The target is a Gp84-like domain-containing protein from an unclassified Fromanvirus, a group of bacteriophages; the sequence may be one domain of it. Target sequence: MYQLTLTKHHDPDGTLVVTGDSITKLLEAMNEAADRHGYYTTWIEPRSHGNIFRLDDDTEPVGAWEVSKL

The site centers on strand residues Tyr40, Thr41, Thr42, Trp43, Asn51 and Phe53. Beside them lie a helix carrying Asn31, Glu32 and Asp35, and loops carrying Ile44, Glu45, Arg47, Leu55, Asp58, Thr59 and Pro61. It therefore mixes aromatic surface with charges of both signs.

The binder is a nanobody, numbered sequentially along its chain. Starting design: EVQLVESGGGLVQAGGSLRLSCAASGFTYSRRPIYWYRQAPGKEREWVAAIISKAFIEYADSVKGRFTISRDNSKNTVYLQMNSLKPEDTAVYYCNVVEIGRGGRQYDYWGQGTQVTVSS

A model of the two together, with the target as the first chain:
Amino acid sequence: MYQLTLTKHHDPDGTLVVTGDSITKLLEAMNEAADRHGYYTTWIEPRSHGNIFRLDDDTEPVGAWEVSKL
Amino acid sequence: EVQLVESGGGLVQAGGSLRLSCAASGFTYSRRPIYWYRQAPGKEREWVAAIISKAFIEYADSVKGRFTISRDNSKNTVYLQMNSLKPEDTAVYYCNVVEIGRGGRQYDYWGQGTQVTVSS
């Protein structure tokens, strides 16, 4: 069981947590939703966490994501 | 079809400089992070640098202050300027792009690599 956590840098109440059995499926769902809403994701090595950027203004990240094991 | 071609490698004396290029076709860099990795013989491939957005760049600790990554969107090319080179920097250097496809799937693309050799 894994947990994907998304946070907003300027809205601590904007934390979203999603759980699932597959890291790959969690990341796919995140990437699909990000693309649909005008965002893109990146990762920082190691590839278990990263940043979220707006497509229309990517000078700074607007959020972060992390996958952890439950 | 996404293709990445690295160039600019060679043999250089310690303390010298090289500029690597990563030319892309089949996609546009403007919204895709580009990563540089390197692999020395008998070692695991290691991350070196990333250009993630116009103003957001990250480096591995081992190269900070010596290497500079940049992007020229008009040429669809990313550069790695390597200064103050050390024998420890000897490796094949690769650029890497991850494309997000249908259903949010991640696809890794790698170039063929360019050899950098730093002699003492």

Structures here are computed, and whether each change helps or hurts binding is likewise a computational prediction that no experiment has confirmed. Each variant is built on the incumbent, the best design so far.

## Variant 1: positions 35 and 58

Suppose someone swapped in p.Tyr35Ile and p.Glu58Tyr. Would that be an upgrade for binding? In the incumbent, Tyr35 in CDR1 lies against target Trp43, and its side chain hydrogen-bonds to that residue's backbone. Glu58 in CDR2 has no steady contact.

Result: No, a predicted downgrade, and the incumbent stays. The model offers no dependable pose, so new contacts can't be read. A likely factor is that isoleucine has neither an aromatic ring nor a hydrogen-bonding group, though the mutation at 58 may contribute.

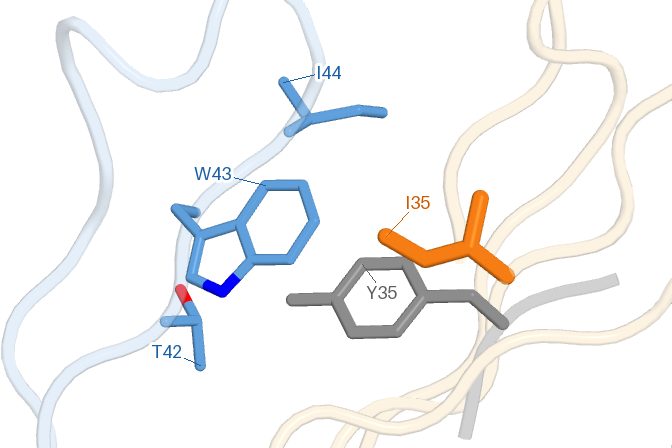
Close-up of p.Tyr35Ile, with the old side chain in gray, the new one in orange and target residues Thr42, Trp43 and Ile44 in blue. Dashes in these pictures mark polar contacts in a single prediction; a bond that most other predictions lack is treated as absent in the text.

## Variant 2: positions 56 and 108

Do p.Phe56Tyr and p.Asp108Glu together sacrifice binding strength? Phe56 in CDR2 packs against target Phe53 and Pro61. Asp108 in CDR3 forms a salt bridge with target Arg47.

Result: No, strength is predicted to be about the same, so neither mutation is carried forward. Tyr56 keeps both contacts and adds a hydrogen bond to Asn51, while Glu108 keeps the salt bridge. Both swaps probably preserve the essential chemistry: an aromatic ring at 56, a negative charge at 108.

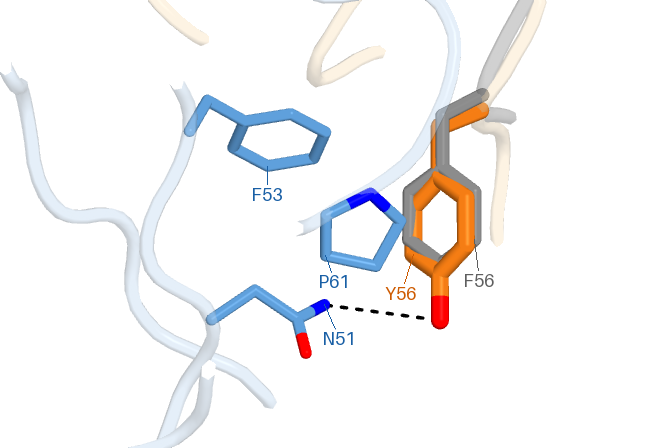
Close-up of p.Phe56Tyr with target residues Asn51, Phe53 and Pro61.

## Variant 3: positions 30, 52 and 105

What consequence do p.Ser30Glu, p.Ile52Met and p.Arg105Phe have for the binding of the binder to the target? Ser30 in CDR1 only grazes Asp58. Ile52 in CDR2 packs on Thr42 and Phe53, and Arg105 in CDR3 lies against Glu28.

Result: Binding is predicted to become weaker, and the incumbent stays. No trustworthy pose emerges. Charge offers one plausible reason: Glu30 brings a negative group near Asp58, and Phe105 removes a positive one near Glu28. The three effects can't be separated.

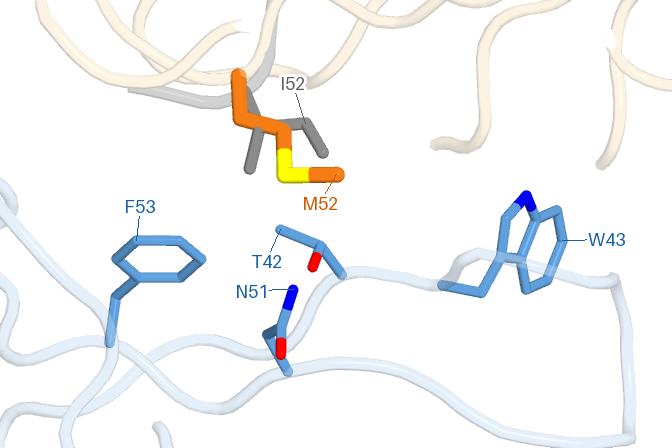
Close-up of p.Ile52Met with target residues Thr42, Trp43, Asn51 and Phe53.

## Variant 4: position 52

In which direction does p.Ile52Leu push binding? As before, Ile52 packs on Thr42 and Phe53.

Result: Nowhere much; predicted binding stays about level, and the mutation is not kept. Leu52 holds both contacts, and its backbone gains a hydrogen bond to Tyr40. Leucine and isoleucine are similar in size and greasiness, which probably explains the small effect.

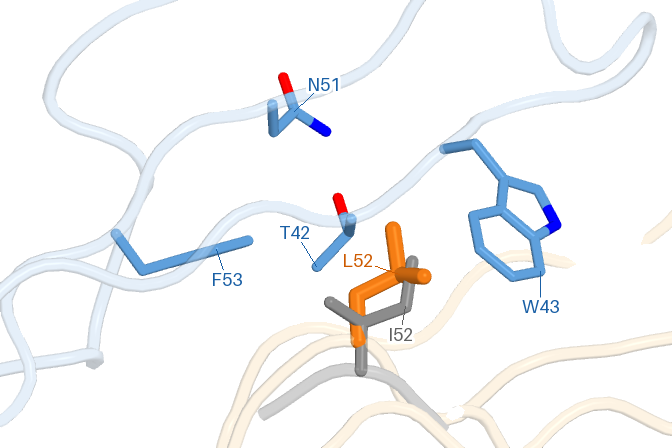
Close-up of p.Ile52Leu with target residues Thr42, Trp43, Asn51 and Phe53.

## Variant 5: positions 52, 53 and 108

What's the binding outcome of p.Ile52Leu, p.Ser53Gly and p.Asp108Glu combined? Ser53 packs on Phe53 and Asp58 of the target, and its side chain hydrogen-bonds to the Asp58 backbone. Ile52 and Asp108 have the contacts already described.

Result: A predicted improvement; all three mutations enter the incumbent. Gly53 keeps only glancing contacts, but Leu52 now also reaches Ile44, and the backbones of Lys54 and Asp58 hydrogen-bond. Glu108 keeps its salt bridge, while Asn96 loses its hydrogen bond to Arg47. Since p.Ile52Leu alone is about neutral, the gain probably needs at least one of the other two.

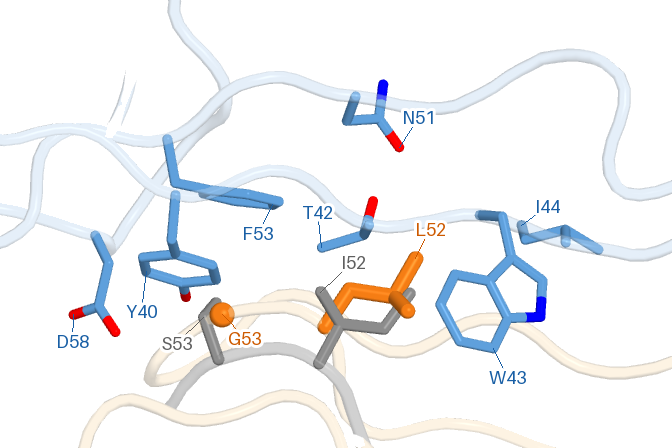
Close-up of p.Ile52Leu and p.Ser53Gly with target residues Tyr40, Thr42, Trp43, Ile44, Asn51, Phe53 and Asp58.

## Variant 6: positions 54, 104 and 108

Is the set p.Lys54Arg, p.Gly104His and p.Glu108Tyr a gain-of-affinity substitution? Lys54 packs on Asp58 and Thr59 besides its backbone link to Asp58. Gly104's backbone hydrogen-bonds to Asn31, and Glu108 pairs with Arg47.

Result: No, it is predicted to reduce affinity by a large margin, and the incumbent stays. The pose is too uncertain to interpret. Tyr108 has no negative charge to offer Arg47, a likely part of the problem, but no single mutation can be blamed.

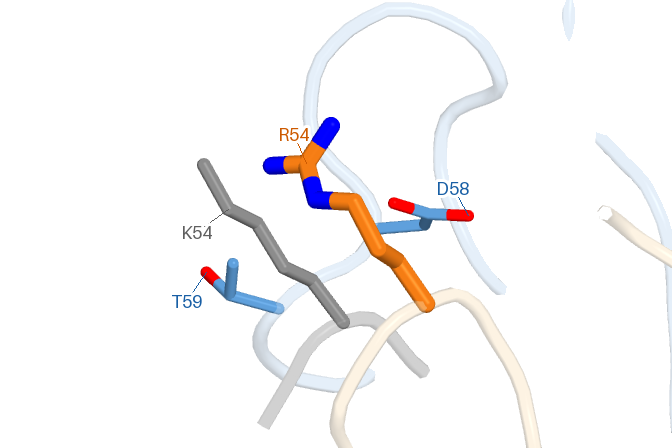
Close-up of p.Lys54Arg with target residues Asp58 and Thr59.

## Variant 7: positions 35, 52 and 56

Suppose someone swapped in p.Tyr35Asn, p.Leu52Gly and p.Phe56Leu. Would that be an upgrade for binding? These residues cover Trp43 (Tyr35), Thr42, Ile44 and Phe53 (Leu52), and Phe53 and Pro61 (Phe56).

Result: No, a large predicted downgrade; nothing is kept. The pose shifts. Asn35 has no steady contact, Gly52 only grazes Tyr40 and Asp58, and Leu56 moves onto Tyr40, Phe53 and Asp58. The likely cause is the combined loss of nonpolar and aromatic surface.

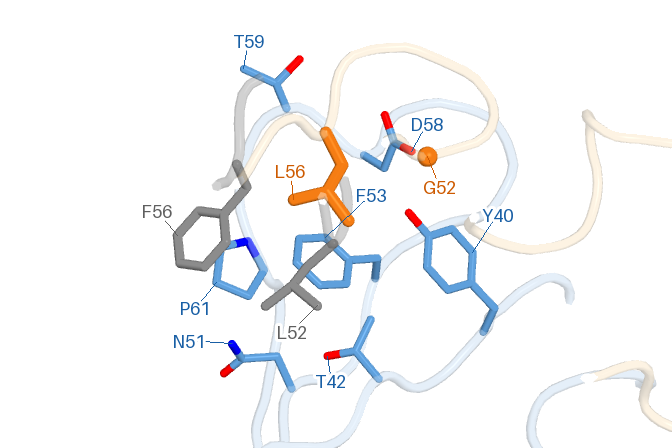
Close-up of p.Leu52Gly and p.Phe56Leu with target residues Tyr40, Thr42, Asn51, Phe53, Asp58, Thr59 and Pro61.

## Variant 8: positions 53, 58 and 100

Do p.Gly53Arg, p.Glu58Met and p.Ile100Leu sacrifice binding strength? Gly53 only grazes the target, Glu58 now packs on Ile44, and Ile100 in CDR3 packs on Asn31.

Result: Yes, much strength is predicted to be sacrificed, and the incumbent stays. Arg53 gains hydrogen bonds to Leu55 and Asp58, and Leu100 touches Asn31 and Asp35. Yet Met58 has no steady contact, and the Lys54–Asp58 backbone link disappears. Arginine's bulk may disturb this tight stretch, though the mutations aren't separated.

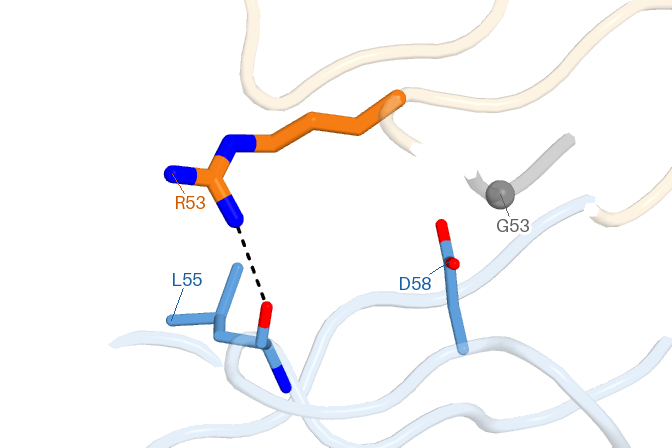
Close-up of p.Gly53Arg, the old binder laid onto the new pose, with target residues Leu55 and Asp58.

## Variant 9: position 35

What consequence does p.Tyr35Glu have for the binding of the binder to the target? Tyr35 still packs on Trp43 and hydrogen-bonds to its backbone.

Result: Binding is predicted to become much weaker, and the incumbent stays. There is no reliable pose, but this time the mutation stands alone, so the loss belongs to position 35. Glutamate is polar and could hydrogen-bond, but it lacks an aromatic ring, which is probably what Trp43 misses.

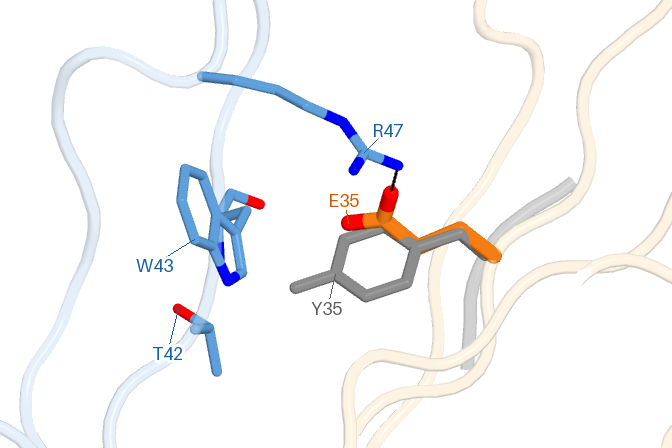
Close-up of p.Tyr35Glu with target residues Thr42, Trp43 and Arg47.

## Variant 10: positions 96 and 103

In which direction do p.Asn96Leu and p.Gly103Arg push binding? Both residues are in CDR3. Asn96 grazes Trp43 and Arg47; Gly103 grazes Glu28 and Glu32.

Result: Nowhere clear; predicted binding is about unchanged, and neither mutation is kept. Leu96 packs on Trp43, but Pro33 lets go of Tyr40. Arg103 still only grazes the two glutamates, so its positive charge appears to find no firm partner.

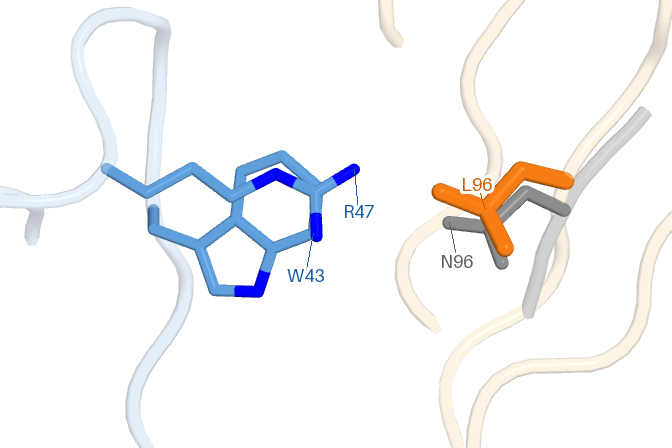
Close-up of p.Asn96Leu with target residues Trp43 and Arg47.

## Variant 11: position 56

What's the binding outcome of p.Phe56Tyr in the present incumbent? Phe56 packs on Phe53 and Pro61.

Result: A predicted improvement, and Tyr56 is carried forward. It keeps the same two contacts. Elsewhere, Gln106 gains hydrogen bonds to Thr41 and Ile100 moves from Asn31 to Tyr40, while Pro33 and Leu52 each lose a contact with Tyr40. Tyr56 makes no new contact itself, so the contacts don't fully explain the gain.

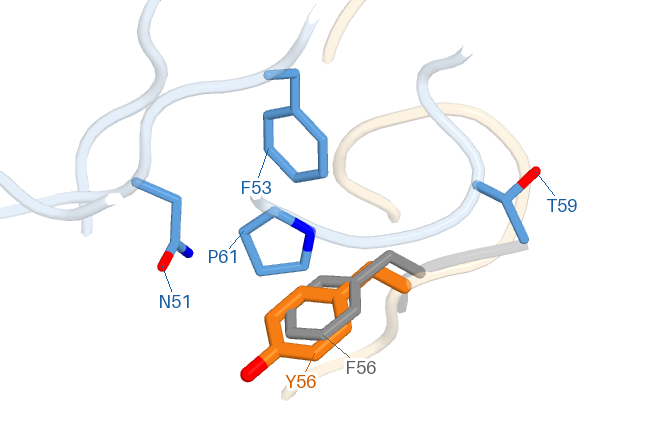
Close-up of p.Phe56Tyr with target residues Asn51, Phe53, Thr59 and Pro61.

## Variant 12: position 101

Is p.Gly101Leu a gain-of-affinity substitution? Gly101 in CDR3 just grazes Asp35.

Result: No, affinity is predicted to be about unchanged, and the mutation is not kept. Leu101 also just grazes Asp35. A nonpolar side chain has little to offer an acidic one, which fits the flat result. Elsewhere, the binder's Arg45 comes near Arg47, a like charge.

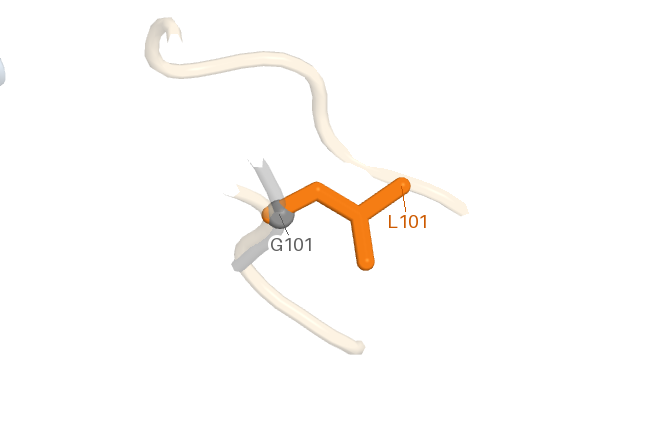
Close-up of p.Gly101Leu, with no target residue close enough to be drawn.

## Variant 13: positions 31 and 101

Suppose someone swapped in p.Arg31Ile alongside p.Gly101Leu. Would that be an upgrade for binding? Arg31 in CDR1 packs on Leu55, and its side chain hydrogen-bonds to that residue's backbone.

Result: No, more of a wash by prediction, and the incumbent stays. Ile31 packs on Tyr40 instead, and Leu101 still grazes Asp35. A nonpolar contact seems to make up for the lost hydrogen bond.

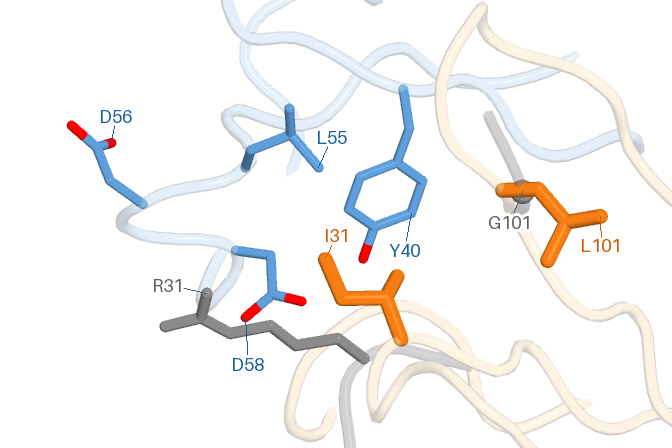
Close-up of p.Arg31Ile and p.Gly101Leu with target residues Tyr40, Leu55, Asp56 and Asp58.

## Variant 14: positions 31, 34 and 55

Do p.Arg31Ile, p.Ile34Thr and p.Ala55Val sacrifice binding strength? Arg31 holds Leu55, Ile34 has no steady contact, and Ala55 in CDR2 grazes Thr59.

Result: No, strength is predicted to improve, and all three mutations are carried forward. Val55 packs on Thr59, and Leu52's backbone regains its hydrogen bond to Tyr40. Ile31 and Thr34 have no steady contact. Valine's larger nonpolar side chain may help, but the trio isn't separated.

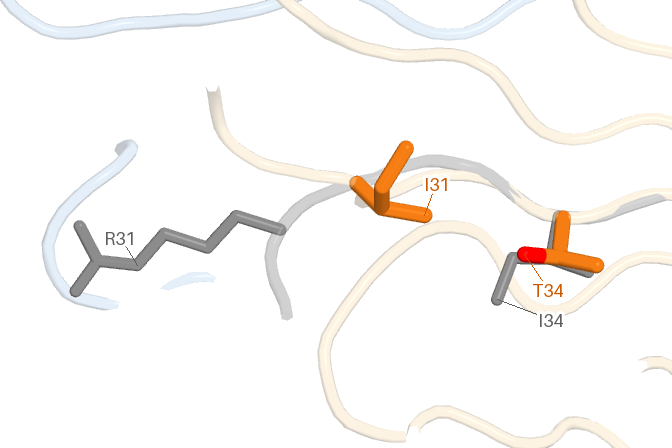
Close-up of p.Arg31Ile and p.Ile34Thr, the old binder laid onto the new pose, with no target residue close enough to be drawn.

## Variant 15: positions 29 and 101

What consequence do p.Tyr29Ser and p.Gly101Leu have for the binding of the binder to the target? Tyr29 in CDR1 has no steady contact, and Gly101 grazes Asp35.

Result: Binding is predicted to become stronger, and both mutations are carried forward. Neither new residue gains a firm contact, but neighboring Arg102 now packs on Asp35 and forms a salt bridge with it. That pairing of opposite charges is a plausible source of the gain; which mutation brings it about is unclear.

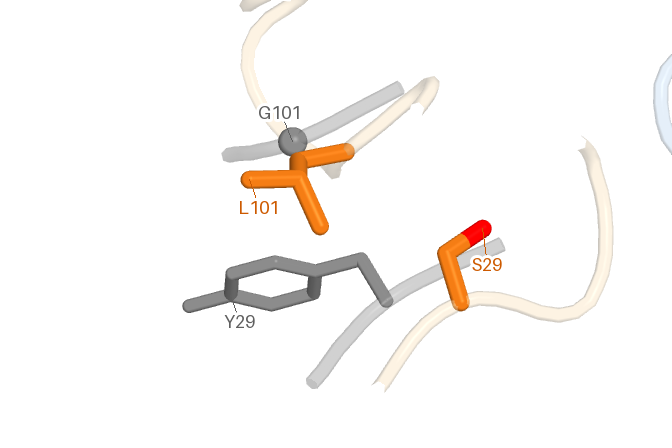
Close-up of p.Tyr29Ser and p.Gly101Leu, with no target residue close enough to be drawn.

## Variant 16: positions 53 and 54

In which direction do p.Gly53Gln and p.Lys54Gly push binding? Gly53 grazes Tyr40, Phe53 and Asp58. Lys54 packs on Asp58 and Thr59 and keeps its backbone link to Asp58.

Result: Sharply downward by prediction, and the incumbent stays. Gln53 only grazes Asp58, Gly54 has no steady contact, and Leu52 loses Thr42. Glycine has no side chain to replace lysine's packing, a likely contributor, though Gln53 may matter too.

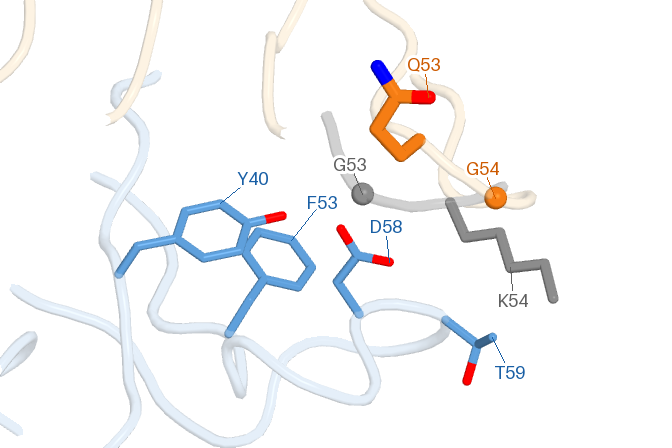
Close-up of p.Gly53Gln and p.Lys54Gly with target residues Tyr40, Phe53, Asp58 and Thr59.

## The overall best

The best design is the incumbent from variant 15, predicted to bind far more strongly than the starting design. It carries Ser29, Ile31, Thr34, Leu52, Gly53, Val55, Tyr56, Leu101 and Glu108. Final design: EVQLVESGGGLVQAGGSLRLSCAASGFTSSIRPTYWYRQAPGKEREWVAAILGKVYIEYADSVKGRFTISRDNSKNTVYLQMNSLKPEDTAVYYCNVVEILRGGRQYEYWGQGTQVTVSS

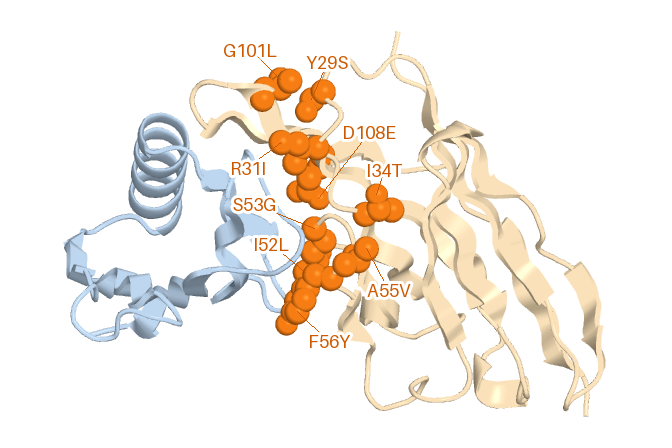
The whole final complex, with the target in pale blue, the binder in pale orange and the side chains that differ from the start as orange spheres.

## What this target wants from a binder

The predictions most clearly favor tyrosine at 35, against Trp43. Glutamate fails there alone, and isoleucine and asparagine fail in combinations.

CDR2 supplies a second anchor. Position 52 suits a branched nonpolar side chain, isoleucine or leucine, facing Thr42 and Phe53; variants with methionine or glycine there do worse, though never in isolation. Position 56 suits an aromatic ring over Phe53 and Pro61, with tyrosine equal to or better than phenylalanine. Between them, small residues at 53 and lysine at 54 look safest: arginine or glutamine at 53, and arginine or glycine at 54, appear only in losing combinations. Valine at 55 is promising against Thr59, but untested alone.

In CDR3, an acid at 108 suits Arg47, and either aspartate or glutamate serves. Arg102 suits Asp35, while Gln106 can hydrogen-bond to Thr41. Position 31 tolerates the change from arginine to isoleucine.

The predictions advise against giving up the ring at 35, putting bulk at 53, or disturbing the Lys54–Asp58 link. They also suggest caution about adding negative charge near Asp58 or removing it near Arg47.